Substitutions in a minibinder against a phage minor capsid protein

The target was a minor capsid protein from unclassified Caudoviricetes, possibly just one domain of it.

Target sequence: MTYDLNYVKEQVRRAIDAAPTRIDVTRDAWVSDGYGGKKRDTKGSEVLKGATCLFDNATGPDLLSNATDAGRIFAQNGIKIFIMYEDGNTIKPADTVTVIQSGRRYRVVEVHNILEQNIVIELKLEIKD

Starting binder sequence: MKTIKEQIEEFIKEIDELHEEIKKIAKKNPDSKSKLEGLAVDQLRLILRLFKLIIKENKEEEKQ

Structure prediction before any mutation:
């Protein structure tokens, strides 16, 4: 008997919706500077608006129990998001993720299509000012 | 020794049970967002293990 991957897709959606976070995703855009050159548009171009994801803050803060400057930096490396493939397949490294409720911003470091099956995407993030 | 099919069915049961537990926790403690995120990630990891088994079982069926 062959199992249907739609069951897996439904369960992934269920898990994400159990503790959802709403995000916007933007990408650097370039506009004319009025002198024949280009400058970065501070708004960026919209990649996604109001997408639902699941944050995995990998207990990274507990890596700071013996706080040194290096220890504080380690907490930032554990931040991940899981998002449905159908929602997040346009996201690229260097995109900015903004959490709608808090306004907190993250830069996308890696994009991983889990098991290459177009069901769920894992994003690895770093804090952005 | 359990077959891949039996392992798949056990994971499905575990996923459903964890989902019900997450729902109970969310109802009792609506301010527990961080805990619920952790449990949802745990559930997602079980789903991904199930996902890998399903791919393996479907591949084995193709060989036969």
């Amino acid at each position: 008997m062959t199992y249907d991957l739609n069951y897996v897709k439904e369960q992934v959606r269920r898990a994400i919706d159990a503790a959802p976070t709403r995000i916007d995703v933007t990408r650097d855009a370039w506009v004319s500077d009025g002198y024949g050159g280009k400058k970065r548009d501070t708004k960026g171009s919209e990649v996604l608006k109001g997408a639902t994801c699941l944050f995995d803050n990998a207990t990274g803060p507990d890596l700071l129990s013996n706080a040194t400057d290096a220890g504080r930096i380690f907490a930032q490396n554990g931040i991940k998001i899981f998002i449905m493939y159908e929602d997040g397949n346009t996201i690229k490294p260097a995109d900015t993720v903004t959490v709608i409720q808090s306004g907190r911003r993250y830069r996308v470091v890696e994009v991983h299509n889990i098991l290459e099956q177009n069901i769920v995407i894992e994003l690895k993030l770093e804090i952005k000012d | 020794m359990k077959t891949i099919k039996e392992q798949i069915e056990e994971f499905i049961k575990e996923i459903d049970e964890l989902h019900e537990e997450i729902k109970k926790i969310a109802k009792k403690n609506p301010d527990s967002k961080s805990k619920l995120e952790g449990l949802a990630v745990d559930q997602l990891r079980l789903i991904l293990r199930l996902f890998k088994l399903i791919i393996k079982e479907n591949k084995e069926e193709e060989k036969q």

None of these binders was made or assayed, so every structure and binding effect described here is a prediction.

1. E37F+I47K scored far below the parent sequence, here the starting binder. In the parent's second helix, E37 had rested against target A19, and I47 against target Q11 and V12. The mutant could not be placed reliably, so its contacts were unknown. Burying a charged lysine beside valine would plausibly be costly, but the phenylalanine could also have contributed.

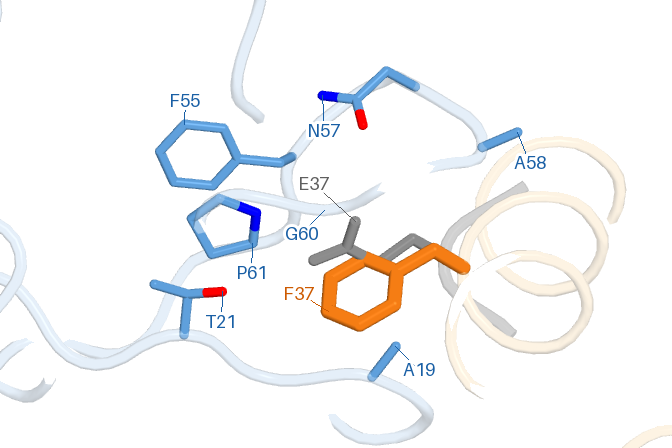
E37F near target A19, T21 and F55, with the old side chain gray, the new one orange and target residues blue. The close-ups each come from a single predicted structure, whose polar contacts are dashed; the text goes by what most predictions agree on, which may be fewer bonds.

2. I15T+E37I underperformed by a wide margin in silico. In the binder's first helix, T15 leaned on target Q11, which I15 had only grazed, while I37 kept the contact with target A19. Binder K33 lost its hydrogen bonds to target P20 and T21. The contacts did not explain so large a drop, though a polar threonine might have weakened the binder's own core.

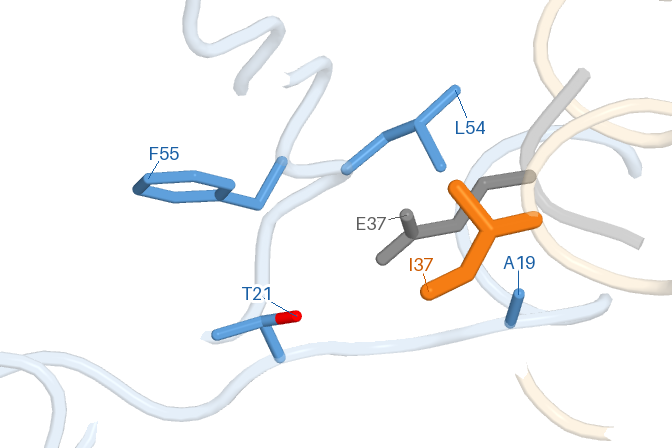
E37I with target A19, T21, L54 and F55.

3. A40W+K52L was predicted to destabilize the complex. Binder A40 had sat against target L54, and tryptophan also reached A15 and A18. L52 settled onto target L115, which lysine had only brushed. However, binder D16 lost its salt bridge to target R14, and binder K33 lost its hydrogen bonds. A bulky ring may have crowded a spot where the two chains lay close together.

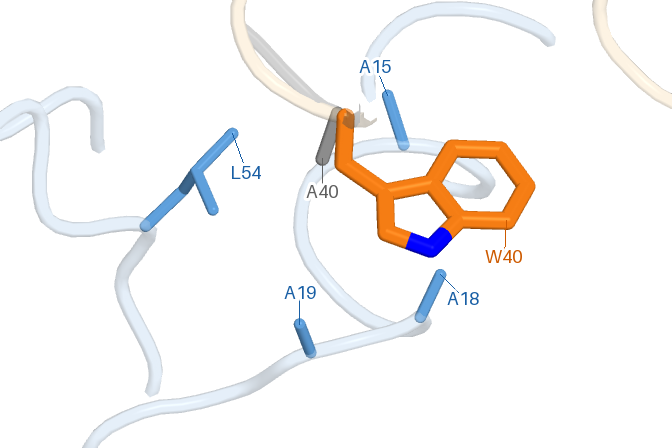
A40W with target A15, A18, A19 and L54.

4. L36D+A40I scored below the parent sequence. Aspartate gave up leucine's faint contact with target A19, while I40 extended from target L54 to A15, A18 and A19. Binder E37 lost touch with A19, and the hydrogen bonds from binder K33 again disappeared. Crowding at 40 or a new charge beside a nonpolar patch could have been responsible.

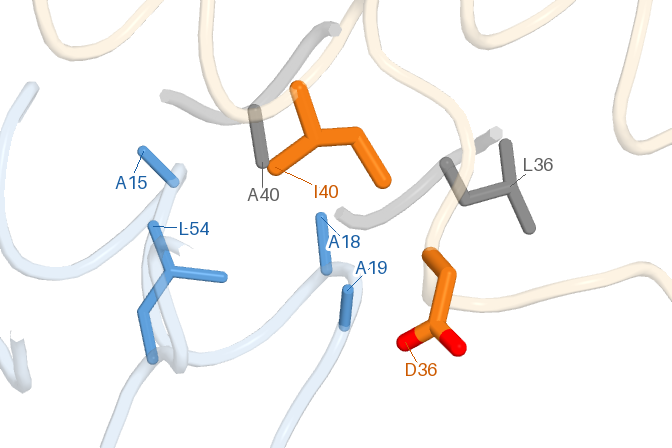
L36D+A40I with target A15, A18, A19 and L54.

5. I22V+L50F was predicted to bind worse. Binder position 22 stayed at the edge of target A18, and F50 lay against target Y7 as leucine had. Pairing two aromatic rings can be favorable, but here it brought no new partner, and the unchanged contacts left the loss unexplained.

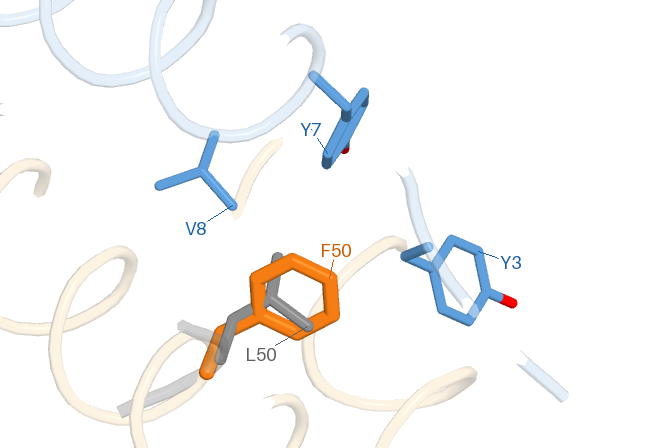
L50F with target Y3, Y7 and V8.

6. I47W+N58V underperformed the parent sequence in silico. Tryptophan kept target Q11 but exchanged V12 for Y3 and Y7. Valine, whose side chain cannot hydrogen-bond, lost asparagine's bond to the target Y3 backbone and its contact with T2. The binder also shifted, pulling its I8, I12 and D16 off target Y3, Y7 and R14. The large ring may have displaced the first helix, though the lost hydrogen bond could also have mattered.

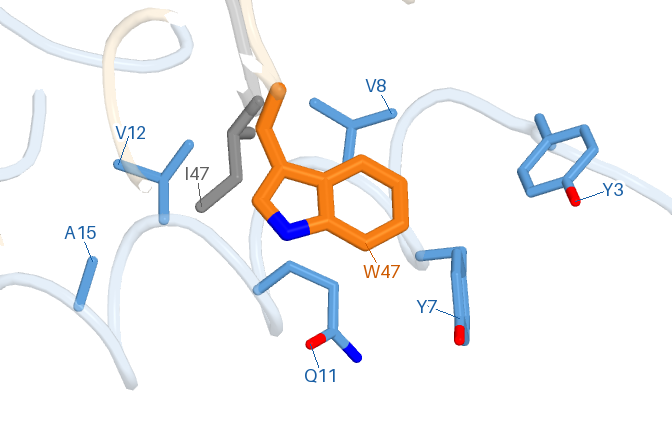
I47W with target Y3, Y7, Q11 and V12.

7. A40V+I47M scored far below the parent sequence. No trustworthy binding arrangement emerged to compare with the old contacts, binder A40 on target L54 and binder I47 on target Q11 and V12. Both substitutions were nonpolar, which suggested that shape mattered as well as hydrophobicity at one or both sites.

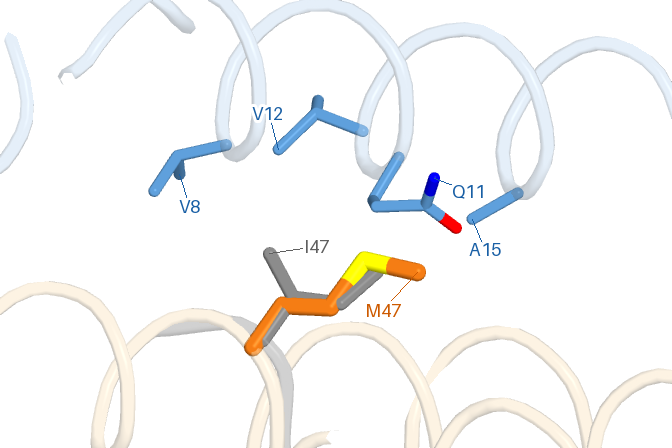
I47M with target V8, Q11, V12 and A15.

8. K33M+K52L left predicted binding about unchanged. Methionine kept the contact with target A19 but dropped the hydrogen bonds to the P20 backbone and T21, and binder H19 lost its bond to target R14. L52 again lay on target L115. The K33 bonds therefore looked dispensable, and the tolerance of K52L here made A40W the likelier cause of the loss in mutant 3.

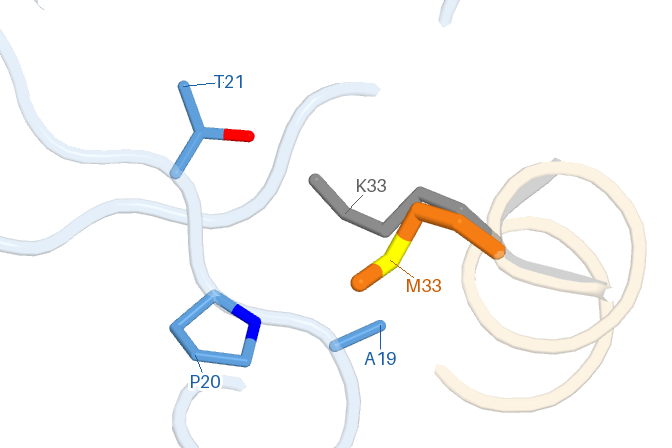
K33M with target A19, P20 and T21.

9. K52R+E57W was predicted to stabilize the complex and became the new parent sequence. Arginine lay along target L115, which lysine had hardly reached. Binder E57 had lacked a lasting partner, whereas tryptophan met target Y3 and hydrogen-bonded to the M1 backbone, as binder E61 now also did. Better coverage of the target's N-terminus offered a plausible reason, but the two substitutions' effects could not be separated.

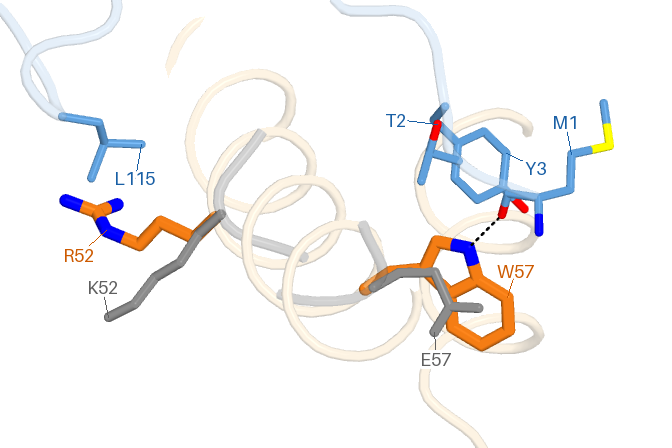
K52R+E57W with target M1, T2, Y3 and L115.

10. K33T+R45K scored about level with the new parent. The short threonine made no lasting target contact, again suggesting that binder position 33 contributed little. K45 preserved the salt bridge to target D56, so either positive side chain seemed able to complement that aspartate.

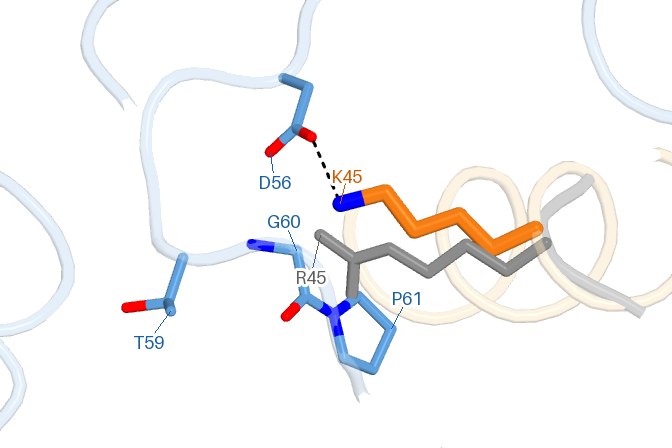
R45K with target D56, T59, G60 and P61.

11. L48M+E61K made no clear difference in silico. Flexible methionine kept leucine's contact with target I114 and also reached V120. K61 lost the hydrogen bond to the target M1 backbone and only skimmed M1 and T2. Either both changes were minor, or a gain and a loss canceled.

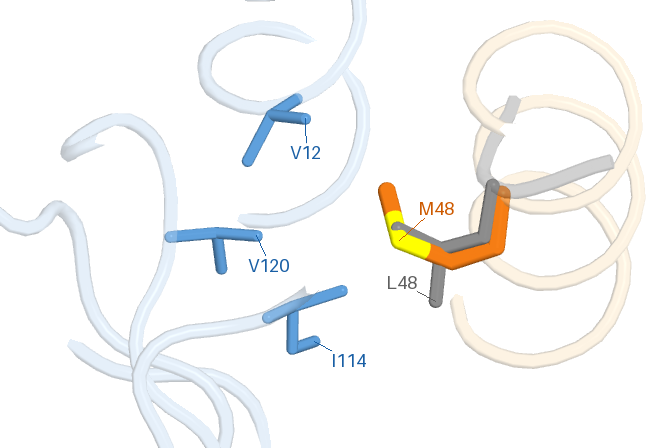
L48M with target V12, I114 and V120.

12. E37R+W57Y outperformed the parent sequence in silico and replaced it, with R52 carried forward. R37 stayed on target A19. Y57 kept the aromatic contact with target Y3 but lost the bond to M1. Binder D16 traded its salt bridge with target R14 for a hydrogen bond to Y7, binder I15 and L44 gained target Q11 and L54 respectively, and binder K33 left target A19 and P20. The gain may have come from this resettling, or from a charge at 37 better suited to target D56 in the same region, although no salt bridge formed between them.

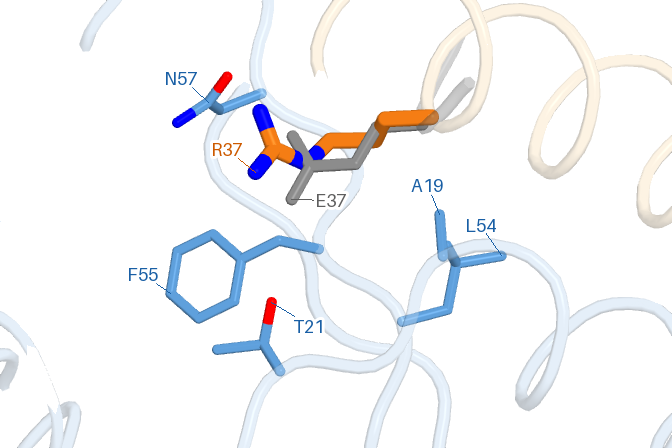
E37R with target A19, T21, L54, F55 and N57.

13. I15M+L48Y was predicted to bind far worse. M15 still touched target Q11, and Y48 reached target L115 as well as I114, but the salt bridge between binder R45 and target D56 broke. A rigid, hydroxyl-bearing ring may have fitted poorly where methionine had been tolerated. Still, position 15 had also changed in the large drop of mutant 2, so it remained a suspect.

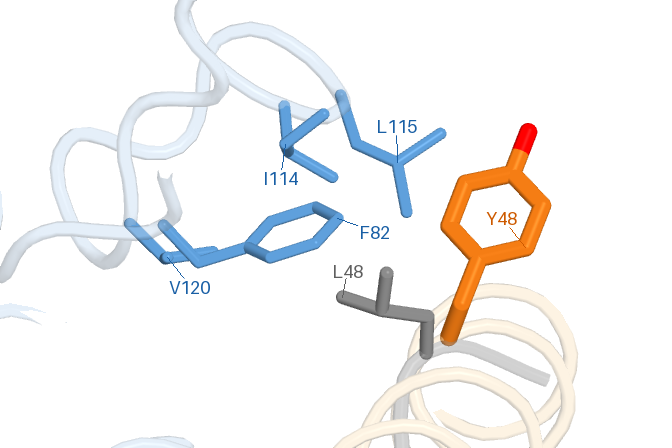
L48Y with target F82, I114, L115 and V120.

14. D16H+I47V scored about the same as the parent sequence. Histidine lost aspartate's hydrogen bond to target Y7, and the shorter valine held target Q11 but no longer reached V12. Neither lost contact seemed essential. Valine retained isoleucine's branching near the backbone, which may explain why it was tolerated when the lysine, tryptophan and methionine mutants had all fared worse.

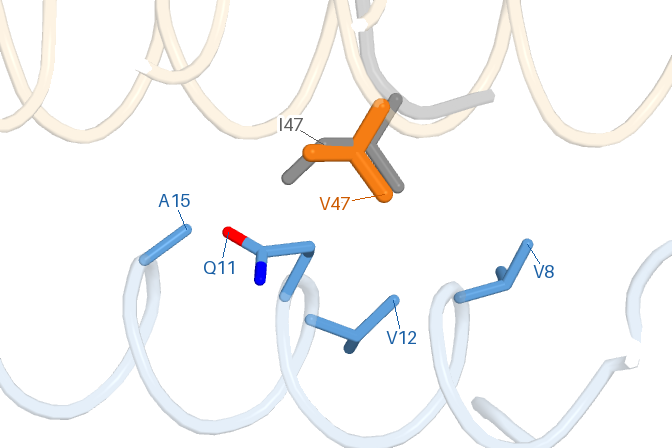
I47V with target V8, Q11, V12 and A15.

15. L48I+N58Q was predicted to destabilize the complex. Isoleucine kept target I114 and added F82. Glutamine, one carbon longer than asparagine, lost the bond to the target Y3 backbone and the contact with T2, and binder E61 let go of target M1. Together with mutant 6, this suggested that asparagine's exact reach mattered, although the altered branching at 48 could have contributed.

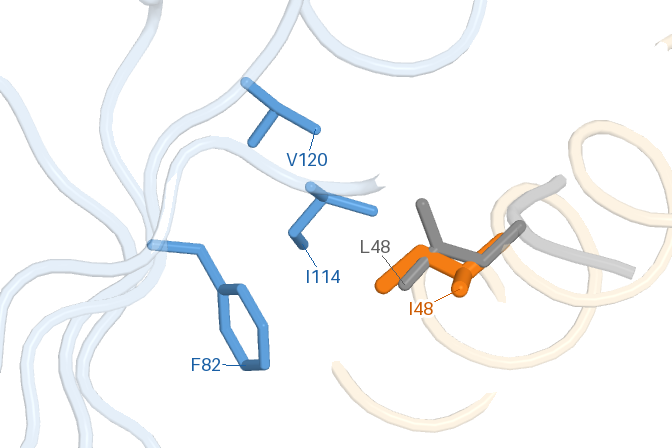
L48I with target F82, I114 and V120.

16. R45K+F51Y was predicted to bind about as well as the parent sequence. K45 again maintained the salt bridge to target D56. Y51 kept phenylalanine's contacts with target L5, V8, I114, L115, Q117 and I119, and added a hydrogen bond to the I114 backbone. That bond may only have repaid the cost of taking a hydroxyl out of water.

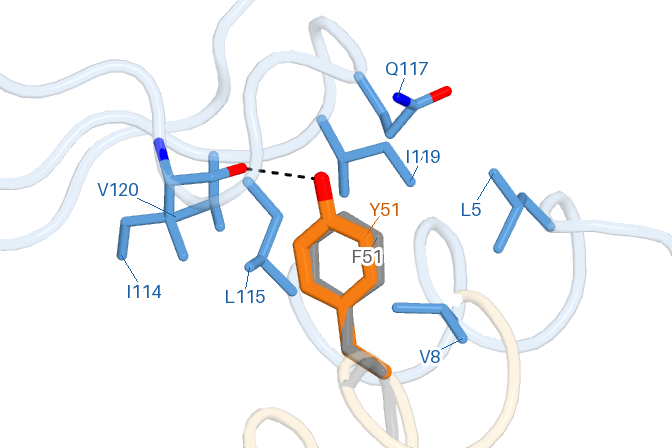
F51Y with target L5, V8, I114, L115, Q117 and I119.

The best design overall was mutant 12, which differed from the start by E37R+K52R+E57Y. It was predicted to bind better than the starting binder, with a confidently modelled interface.

Final binder sequence: MKTIKEQIEEFIKEIDELHEEIKKIAKKNPDSKSKLRGLAVDQLRLILRLFRLIIKYNKEEEKQ

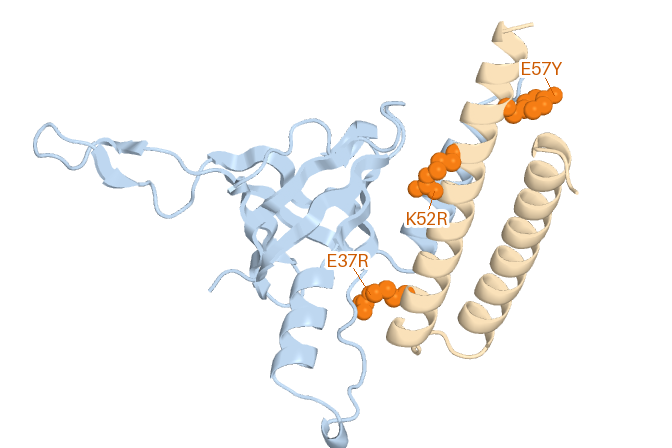
The final complex, with the target pale blue, the binder pale orange and side chains that differ from the start as orange spheres.

The predictions favored a binder whose second helix laid a closely fitted nonpolar face on the target. Binder position 51 accepted phenylalanine or tyrosine among target L5, V8 and the I114 to I119 stretch. Binder L44, never varied, covered target V12, A15, L54 and F82. Around these, the preferred side chains were alanine at 40 against target L54, isoleucine or valine at 47 against target Q11, and leucine or methionine at 48 against target I114.

At the edges, the predictions favored keeping a positive residue at binder 45 for target D56, asparagine at 58 for the target Y3 backbone and isoleucine at 15 beside target Q11. The improved designs added an aromatic ring at 57 against target Y3, arginine at 52 on target L115 and arginine at 37 near target A19. Binder positions 16, 33 and 61 appeared more forgiving.

Because substitutions always came in pairs, these preferences remained inferences. The predictions argued for avoiding larger residues at binder 40, long or bulky ones at 47, tyrosine at 48, phenylalanine or isoleucine at 37, and replacements for I15 or N58. Extra contacts alone were a poor guide, since several mutants touched more target residues at a substituted site and still scored below their parent.